On its target, a bacterial glyoxalase family protein, this nanobody covers a patch of beta strands and the loops beside them. The strands present aromatic and aliphatic side chains, among them tryptophan, tyrosine and methionine, while a neighbouring loop carries a pair of glutamates.

The target sequence is: MLKKLWCNMMVADVNKAIEFYADVLGFQHVMSVPMGAEEVLFQHDRNKVLVYALIKNGDIELMLQEQKSLRENIPAFADSADISSSAVLYFEVDDLETLAARLKTQCEVVRDLHDTFYGMKEFYVKDLNGYVLGFAQPAAR

The starting nanobody is: QVQLQESGGGLVQAGGSLRLSCAASGNTYGTYHMGWYRQAPGKEREFVAAIFPPGATFYADSVKGRFTISRDNAKNTVYLQMNSLKPEDTAVYYCASLLGGYWGQGTQVTVSS

Here is the predicted structure of the unmutated complex.
């Protein structure tokens, strides 16, 4: 059966994406590969141009890959003009109201805090590349 | 915990080819981000190639176009196909679990002129 899911996100600038997810959502750098691939970095080095990174927050992991590198790896992406997705990254979080208040000052809000008919409080933003990030917490009784 | 066992090293003439294998066992998380490094006598260990999900491959400039990293998920084995070998490729080659920080024992590759 399925064992693990990773989302490999095409990004314009891996360094900026690492910093966005660190500042906004508390992700930590795990490893990265600089252009030229003469090494694998286990500490974030902002002075290098990066083509790939793995970041994590608890058990949540994301892969970030520079668009030219990813298009070379995945033929289905070779002809696409822009970074885009019709998928939402949906996270269950603690303390959604505090997170939403912080994110409003840093991100484009897609849908403000609201309660859903299925019992969740939700908040949606776009990341630096236009990916939609959704955040949810069970609504209080 | 990951256990790594390299094989396939040996002596080959310049221009020849070798295929290294790295059989991995143990924690499956530690087997997804795999790489090859090498160390020549008197030099520091250097990166050679890596294979990451979803099959992304990365190569040091010195081997690009000559070496190919691949994996067989059914056998949990990573391969390094080394073509057009040069005397400068002479080294002990190590398989690595990059997230786990585990290394194999190494396999010697010697390229004679």
């Amino acid at each position: 059966m399925l064992k693990k899911l990773w989302c490999n996100m095409m990004v314009a600038d891996v360094n900026k994406a690492i910093e966005f997810y660190a500042d906004v959502l508390g992700f930590q750098h795990v490893m990265s590969v600089p252009m030229g691939a003469e090494e694998v970095l286990f500490q974030h080095d902002r002075n290098k141009v990066l083509v790939y990174a793995l970041i994590k927050n608890g058990d949540i992991e994301l892969m970030l890959q520079e668009q030219k590198s990813l298009r070379e790896n995945i033929p289905a992406f070779a002809d696409s003009a822009d970074i885009s997705s019709s998928a939402v990254l949906y996270f269950e979080v603690d303390d959604l109201e505090t997170l939403a208040a912080r994110l409003k000052t840093q991100c484009e809000v897609v849908r403000d805090l609201h309660d859903t008919f299925y019992g969740m409080k939700e908040f949606y933003v776009k990341d630096l590349n236009g990916y939609v990030l959704g955040f949810a917490q069970p609504a209080a009784r | 915990q990951v256990q790594l066992q390299e094989s396939g090293g040996g002596l080959v003439q310049a221009g020849g080819s070798l295929r290294l294998s790295c059989a991995a066992s143990g924690n499956t998380y530690g087997t997804y981000h795999m790489g090859w490094y090498r160390q020549a006598p008197g030099k520091e260990r250097e990166f050679v190639a890596a294979i990451f999900p979803p099959g992304a491959t990365f190569y040091a400039d010195s081997v690009k176009g000559r070496f190919t990293i691949s994996r067989d998920n059914a056998k949990n084995t990573v391969y390094l196909q080394m073509n057009s070998l040069k005397p400068e490729d002479t080294a002990v080659y190590y398989c690595a679990s990059l997230l786990g920080g585990y290394w194999g024992q190494g396999t010697q590759v010697t390229v004679s002129s």

Residues are numbered sequentially along each chain, not by an antibody convention. All the structures and binding effects described here are computed predictions, and none has been measured. Each round makes one or more replacements in the working design, the best nanobody up to that point.

Round 1 tries Y32F/F52H/A56S. In the binder's CDR1 loop, Tyr32 rests on target Trp6. In CDR2, Phe52 lies against target Met31, Val33 and Tyr52, and Ala56 grazes target Gln65 and Asn73. Predicted binding is much weaker, so the starting design stays. The variant has no reliable placement on the target. Putting a polar histidine on a greasy patch is a plausible cause, but this round cannot separate the three replacements.

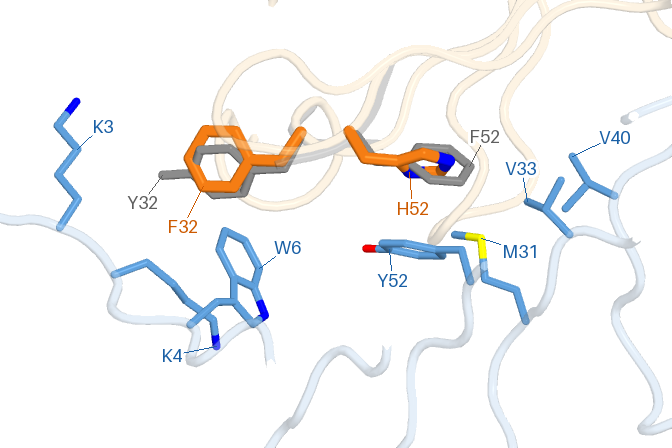
F52H and Y32F, laid onto the earlier design's pose near target Trp6, Met31, Val33 and Tyr52, with old side chains gray, new ones orange and target residues blue. Each close-up shows one of several predicted models, with close polar atoms joined by dashes; the text goes by what most predictions agree on, which may be fewer bonds.

Round 2 makes L99D in CDR3, where the leucine contacts target Met31 and Leu54. The replacement is predicted to diminish binding and is dropped. No dependable complex emerges. Aspartate probably pays to shed its water beside these nonpolar side chains and gets little in return.

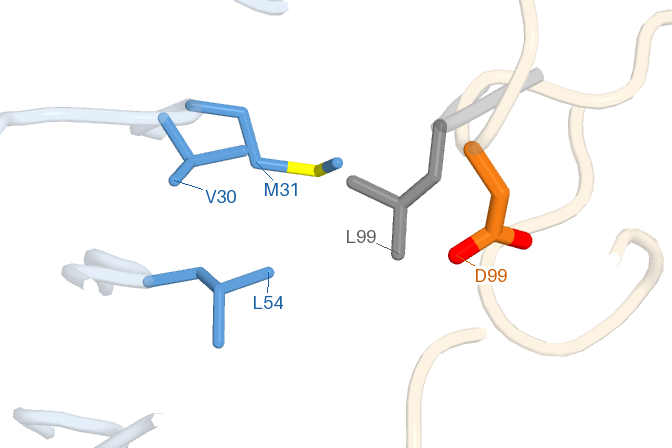
L99D beside target Val30, Met31 and Leu54.

In round 3, T57E changes a CDR2 threonine that only brushes target Asn73. Predicted binding is essentially unchanged, and threonine stays. The glutamate finds no lasting partner on the target, which suggests that its charge remains in water.

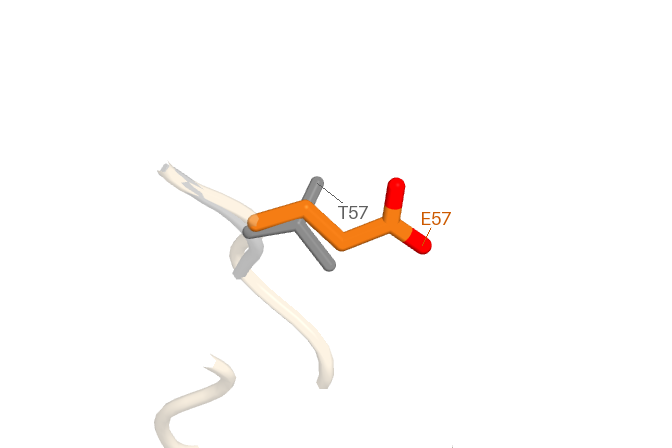
T57E, with no target residue near enough to be drawn.

Round 4 brings H33F to CDR1. The histidine leans on target Met31 and hydrogen-bonds to target Tyr52. This variant is expected to be a stronger binder and becomes the working design. Binder Phe33 cannot make the hydrogen bond, but it packs against target Trp6, Met31, Tyr52 and Leu54. Broader nonpolar contact apparently outweighs the polar bond in such hydrophobic surroundings.

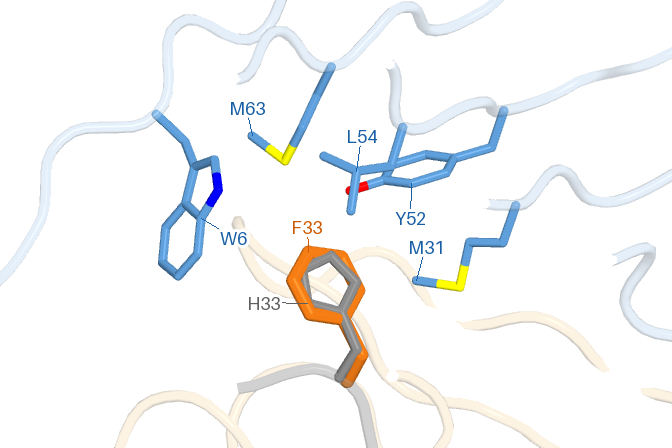
H33F among target Trp6, Met31, Tyr52, Leu54 and Met63.

Round 5 tests P53I. This CDR2 proline sits on target Trp6 and Met63, and its backbone hydrogen-bonds to target Tyr52. The variant is far inferior by the score, and proline is retained. With no trustworthy pose, the reason is a guess: the proline ring restricts the backbone and may hold the loop in shape, while a branched isoleucine may not fit the same space.

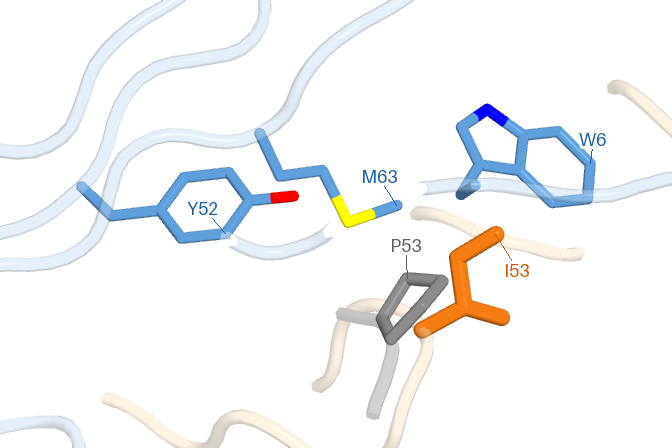
P53I next to target Trp6, Tyr52 and Met63.

Round 6 takes F52H alone, changing the ring that meets target Met31, Val33 and Tyr52. It is predicted to diminish binding sharply, so the binder keeps Phe52. The variant cannot be placed with confidence. Histidine is aromatic too, but smaller and more polar, so this site seems to need hydrophobic character. The same replacement could account for the result of round 1.

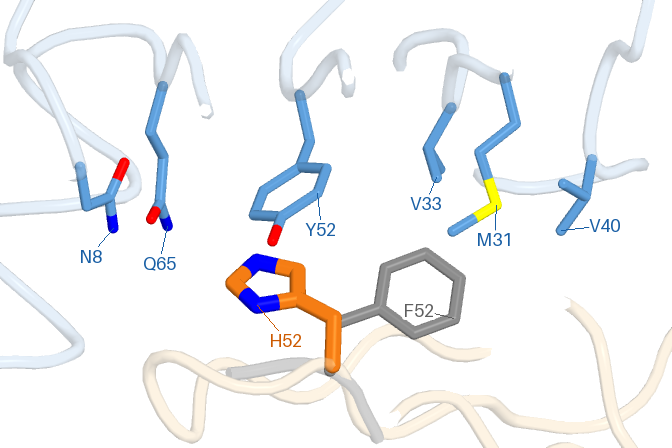
F52H, superimposed on the earlier design's pose, near target Met31, Val33, Val40 and Tyr52.

Round 7 combines F52N/Y59L/L99Y. Binder Phe52 covers the patch just described, Tyr59 in CDR2 skims target Gly36 and Ala37, and binder Leu99 meets target Met31 and Leu54. The combination is expected to be a much weaker binder and is discarded. It yields no convincing complex. A polar asparagine at position 52 is a likely culprit, although the other two replacements may contribute.

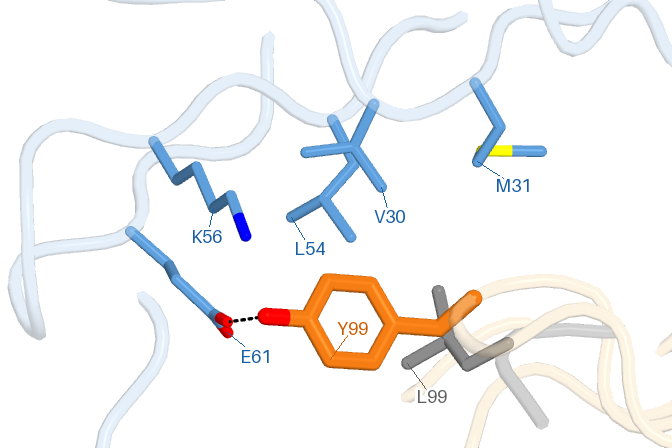
L99Y with target Val30, Met31, Leu54, Lys56 and Glu61.

Round 8 applies F33L/P53I/A56S. Binder Phe33 contacts target Trp6, Met31, Tyr52 and Leu54, binder Pro53 rests on target Trp6 and Met63, and binder Ala56 hardly reaches target Tyr52, Gln65 and Asn73. Predicted binding is far weaker, and nothing is carried forward. The binding geometry is uncertain. Since P53I alone has a similar effect, the round says little about leucine at 33 or serine at 56.

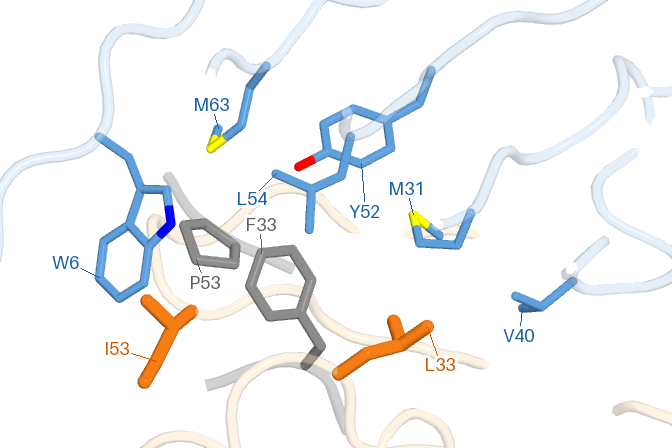
F33L and P53I near target Trp6, Met31, Tyr52, Leu54 and Met63.

Round 9 makes Y29F/F52L/G55E. Tyr29 in CDR1 lies against target Lys4, Trp6 and Glu61, hydrogen-bonding to the glutamate. Binder Phe52 occupies its usual patch, and Gly55 in CDR2 grazes target Asn73. The variant is about level by the score, so the working design stands. Binder Phe29 keeps target Lys4 and Trp6 but loses Glu61, binder Leu52 keeps target Met31 and Tyr52, and the backbone of binder Glu55 hydrogen-bonds to target Asn73. Binder Phe33 and Leu99 both lose contact with target Met31. Gains and losses may cancel, but nonpolar leucine seems better tolerated at 52 than histidine.

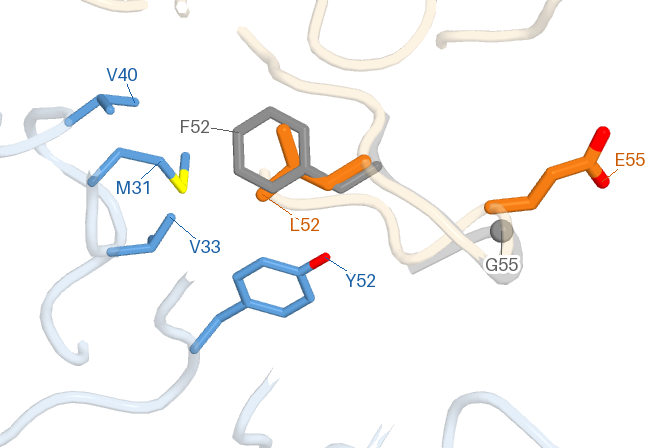
F52L and G55E, shown with target Met31, Val33, Val40 and Tyr52.

In round 10, L98P alters the CDR3 leucine that touches target Phe42. A much weaker binder is expected, and leucine stays. Proline still touches Phe42, as binder Leu99 now does, and binder Pro54 gains contact with target Asn8. However, the binder's framework Phe47 loses target Glu39 and Val40, and its Leu99 loses target Met31. Proline may distort the CDR3 backbone and shift how the nanobody sits, even though the local contact survives.

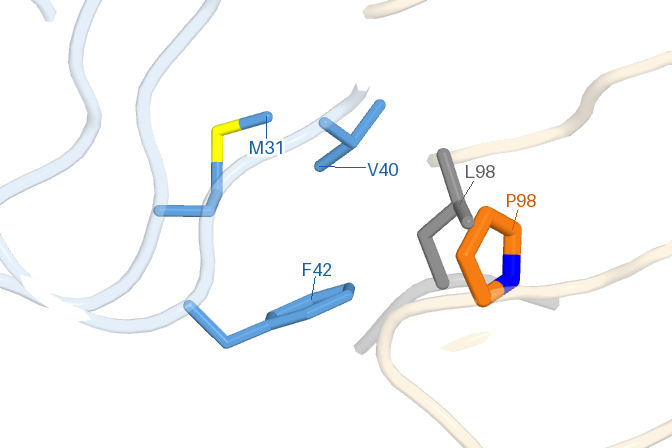
L98P beside target Met31, Val40 and Phe42.

Round 11 tries Y29S/P54G/A56I. Binder Tyr29 engages target Lys4, Trp6 and Glu61. The two CDR2 residues make only glancing contacts, Pro54 with target Asn8, Gln65 and Ile74, and Ala56 with target Tyr52, Gln65 and Asn73. Together the replacements are predicted to boost binding, and all three enter the working design. Binder Ile56 packs against target Asn73, while binder Ser29 and Gly54 have no persistent target contact, and the backbone bond from binder Pro53 to target Tyr52 disappears. Isoleucine may fill space that alanine leaves open, and glycine may let the loop adjust, but no single replacement can be credited.

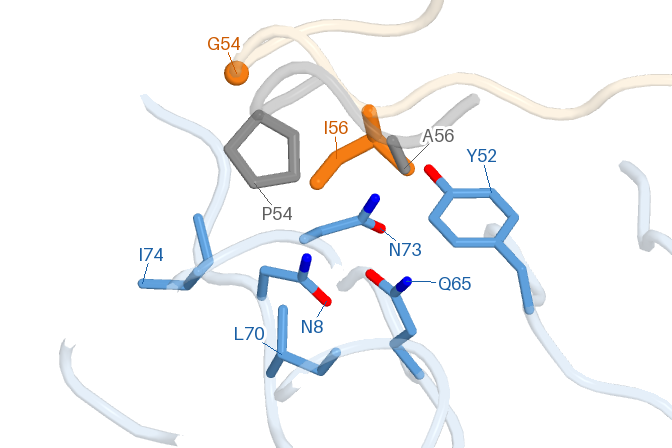
A56I and P54G near target Asn8, Tyr52, Gln65, Asn73 and Ile74.

Round 12 makes T57Y, at the binder threonine that lightly touches target Asn73. Predicted binding is stronger, and the tyrosine is kept. It hydrogen-bonds to the backbone of target Glu72 and lies against target Asn73, to which its own backbone also bonds. Neighbouring binder Ile56 now packs against target Tyr52 and Gln65. A long ring with a polar tip appears to suit this helical edge of the site, offering a packing surface that the glutamate of round 3 lacks.

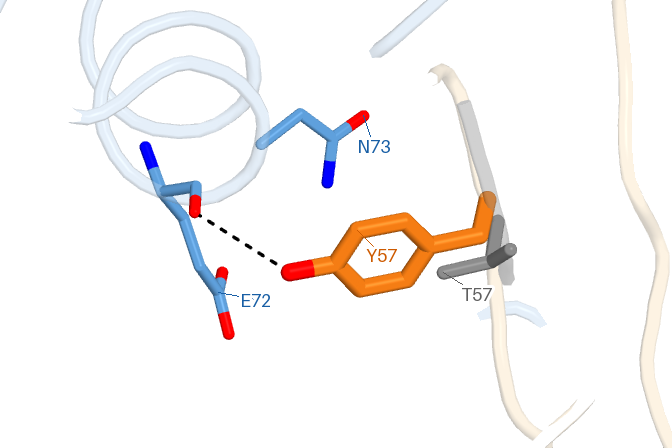
T57Y with target Glu72 and Asn73.

Round 13 tests L98I, exchanging the binder leucine on target Phe42 for its isomer. Predicted binding is about the same, and the working design keeps leucine. Isoleucine touches target Val40 as well as Phe42, and binder Asp61 no longer sits close to the like charge of target Glu38. Neither difference brings a clear benefit, so either aliphatic side chain seems adequate.

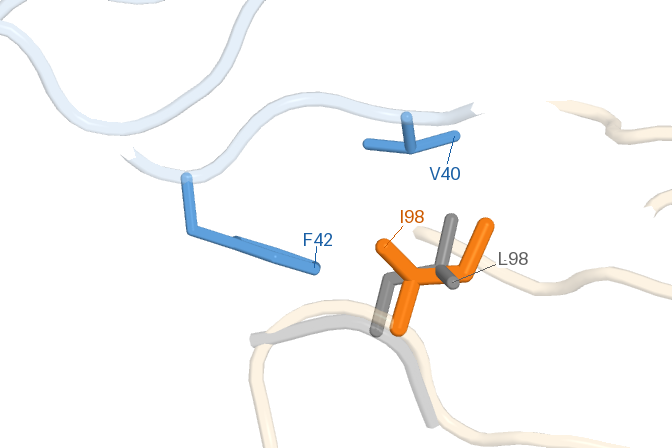
L98I next to target Val40 and Phe42.

Round 14 changes a stretch of CDR2 with Y57T/F58K/Y59E. Binder Tyr57 bonds to target Glu72 and Asn73, binder Phe58 lies on target Val33, Val51 and Tyr52, and binder Tyr59 skims target Gly36 and Ala37. The set is predicted to diminish binding greatly and is not adopted. No credible pose is found. Undoing round 12 probably costs something, as may placing a charged lysine on a nonpolar patch, but the effects are not separated.

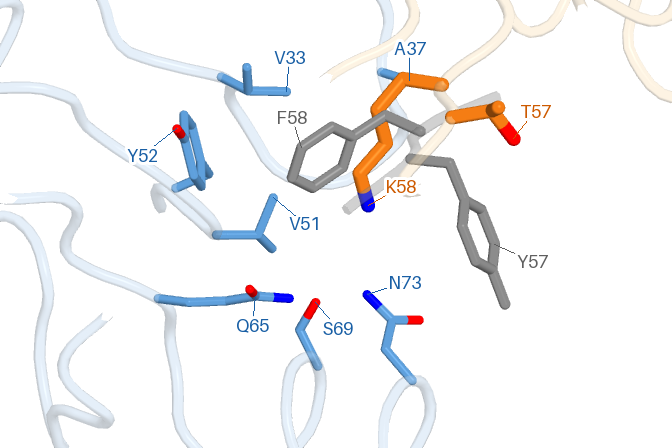
F58K and Y57T near target Val33, Val51, Tyr52 and Asn73.

In round 15, F58Y adds a hydroxyl to the binder ring resting on target Val33, Val51 and Tyr52. The variant is inferior by the score, so phenylalanine remains. Tyrosine keeps those contacts and adds target Ala37, but binder Phe33 and Pro53 lose target Met63, and binder Ile56 loses target Gln65. Making room for the hydroxyl may nudge the nanobody away from these other partners.

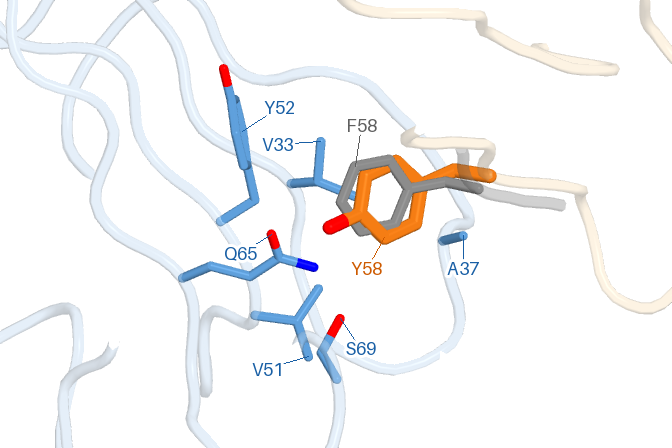
F58Y among target Val33, Ala37, Val51 and Tyr52.

Round 16 makes Y32D, at the CDR1 tyrosine against target Trp6. Expected binding hardly changes, and tyrosine is retained. Aspartate still touches Trp6. In contrast to position 99, this site accepts a charge, perhaps because it stays partly exposed to water.

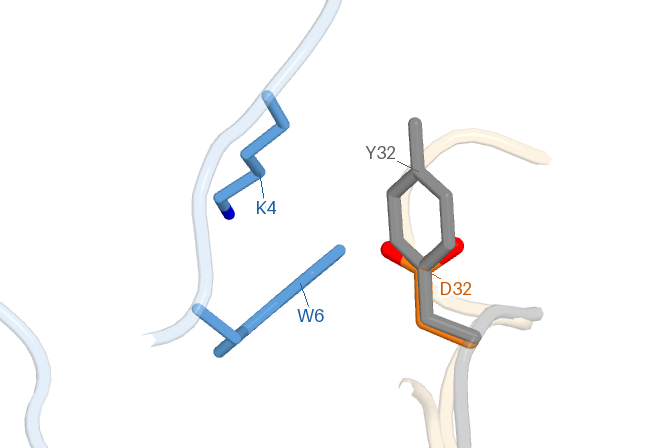
Y32D beside target Lys4 and Trp6.

The best design overall is the one from round 12, carrying Y29S/H33F/P54G/A56I/T57Y. Its predicted binding is much stronger than that of the starting nanobody. Its interface is modelled with confidence and includes a salt bridge between binder Lys64 and target Glu72.

Its sequence is: QVQLQESGGGLVQAGGSLRLSCAASGNTSGTYFMGWYRQAPGKEREFVAAIFPGGIYFYADSVKGRFTISRDNAKNTVYLQMNSLKPEDTAVYYCASLLGGYWGQGTQVTVSS

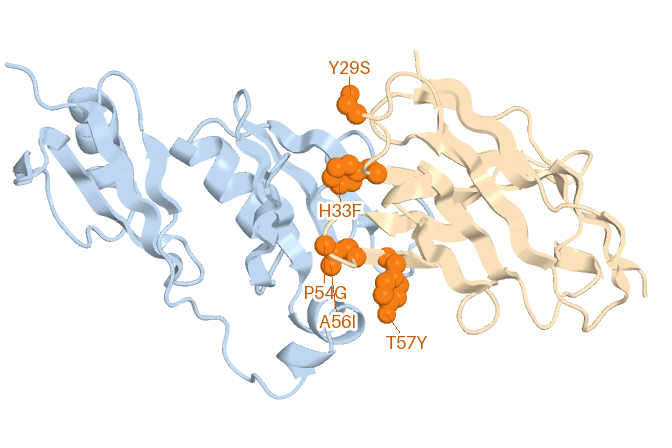
The whole final complex, with the target pale blue, the binder pale orange and the side chains that differ from the start as orange spheres.

Against this target, the predictions favor a hydrophobic centre over the strands bearing Trp6, Met31, Val33, Tyr52 and Met63. On the binder, that means phenylalanine at 33 and 58, proline at 53, and a nonpolar residue at 52, either phenylalanine or possibly leucine. CDR3 is best served by leucine or isoleucine at 98 and leucine at 99, while framework Phe47, never varied, covers the target's acidic loop. Toward target Glu72 and Asn73, the predictions favor tyrosine at binder position 57 for both packing and hydrogen bonds, with isoleucine at 56 a likely but unisolated contributor. Binder positions 29 and 32 appear more forgiving. The changes to avoid are a polar side chain at 52, aspartate at 99, isoleucine at 53, proline at 98, and even an added hydroxyl at 58.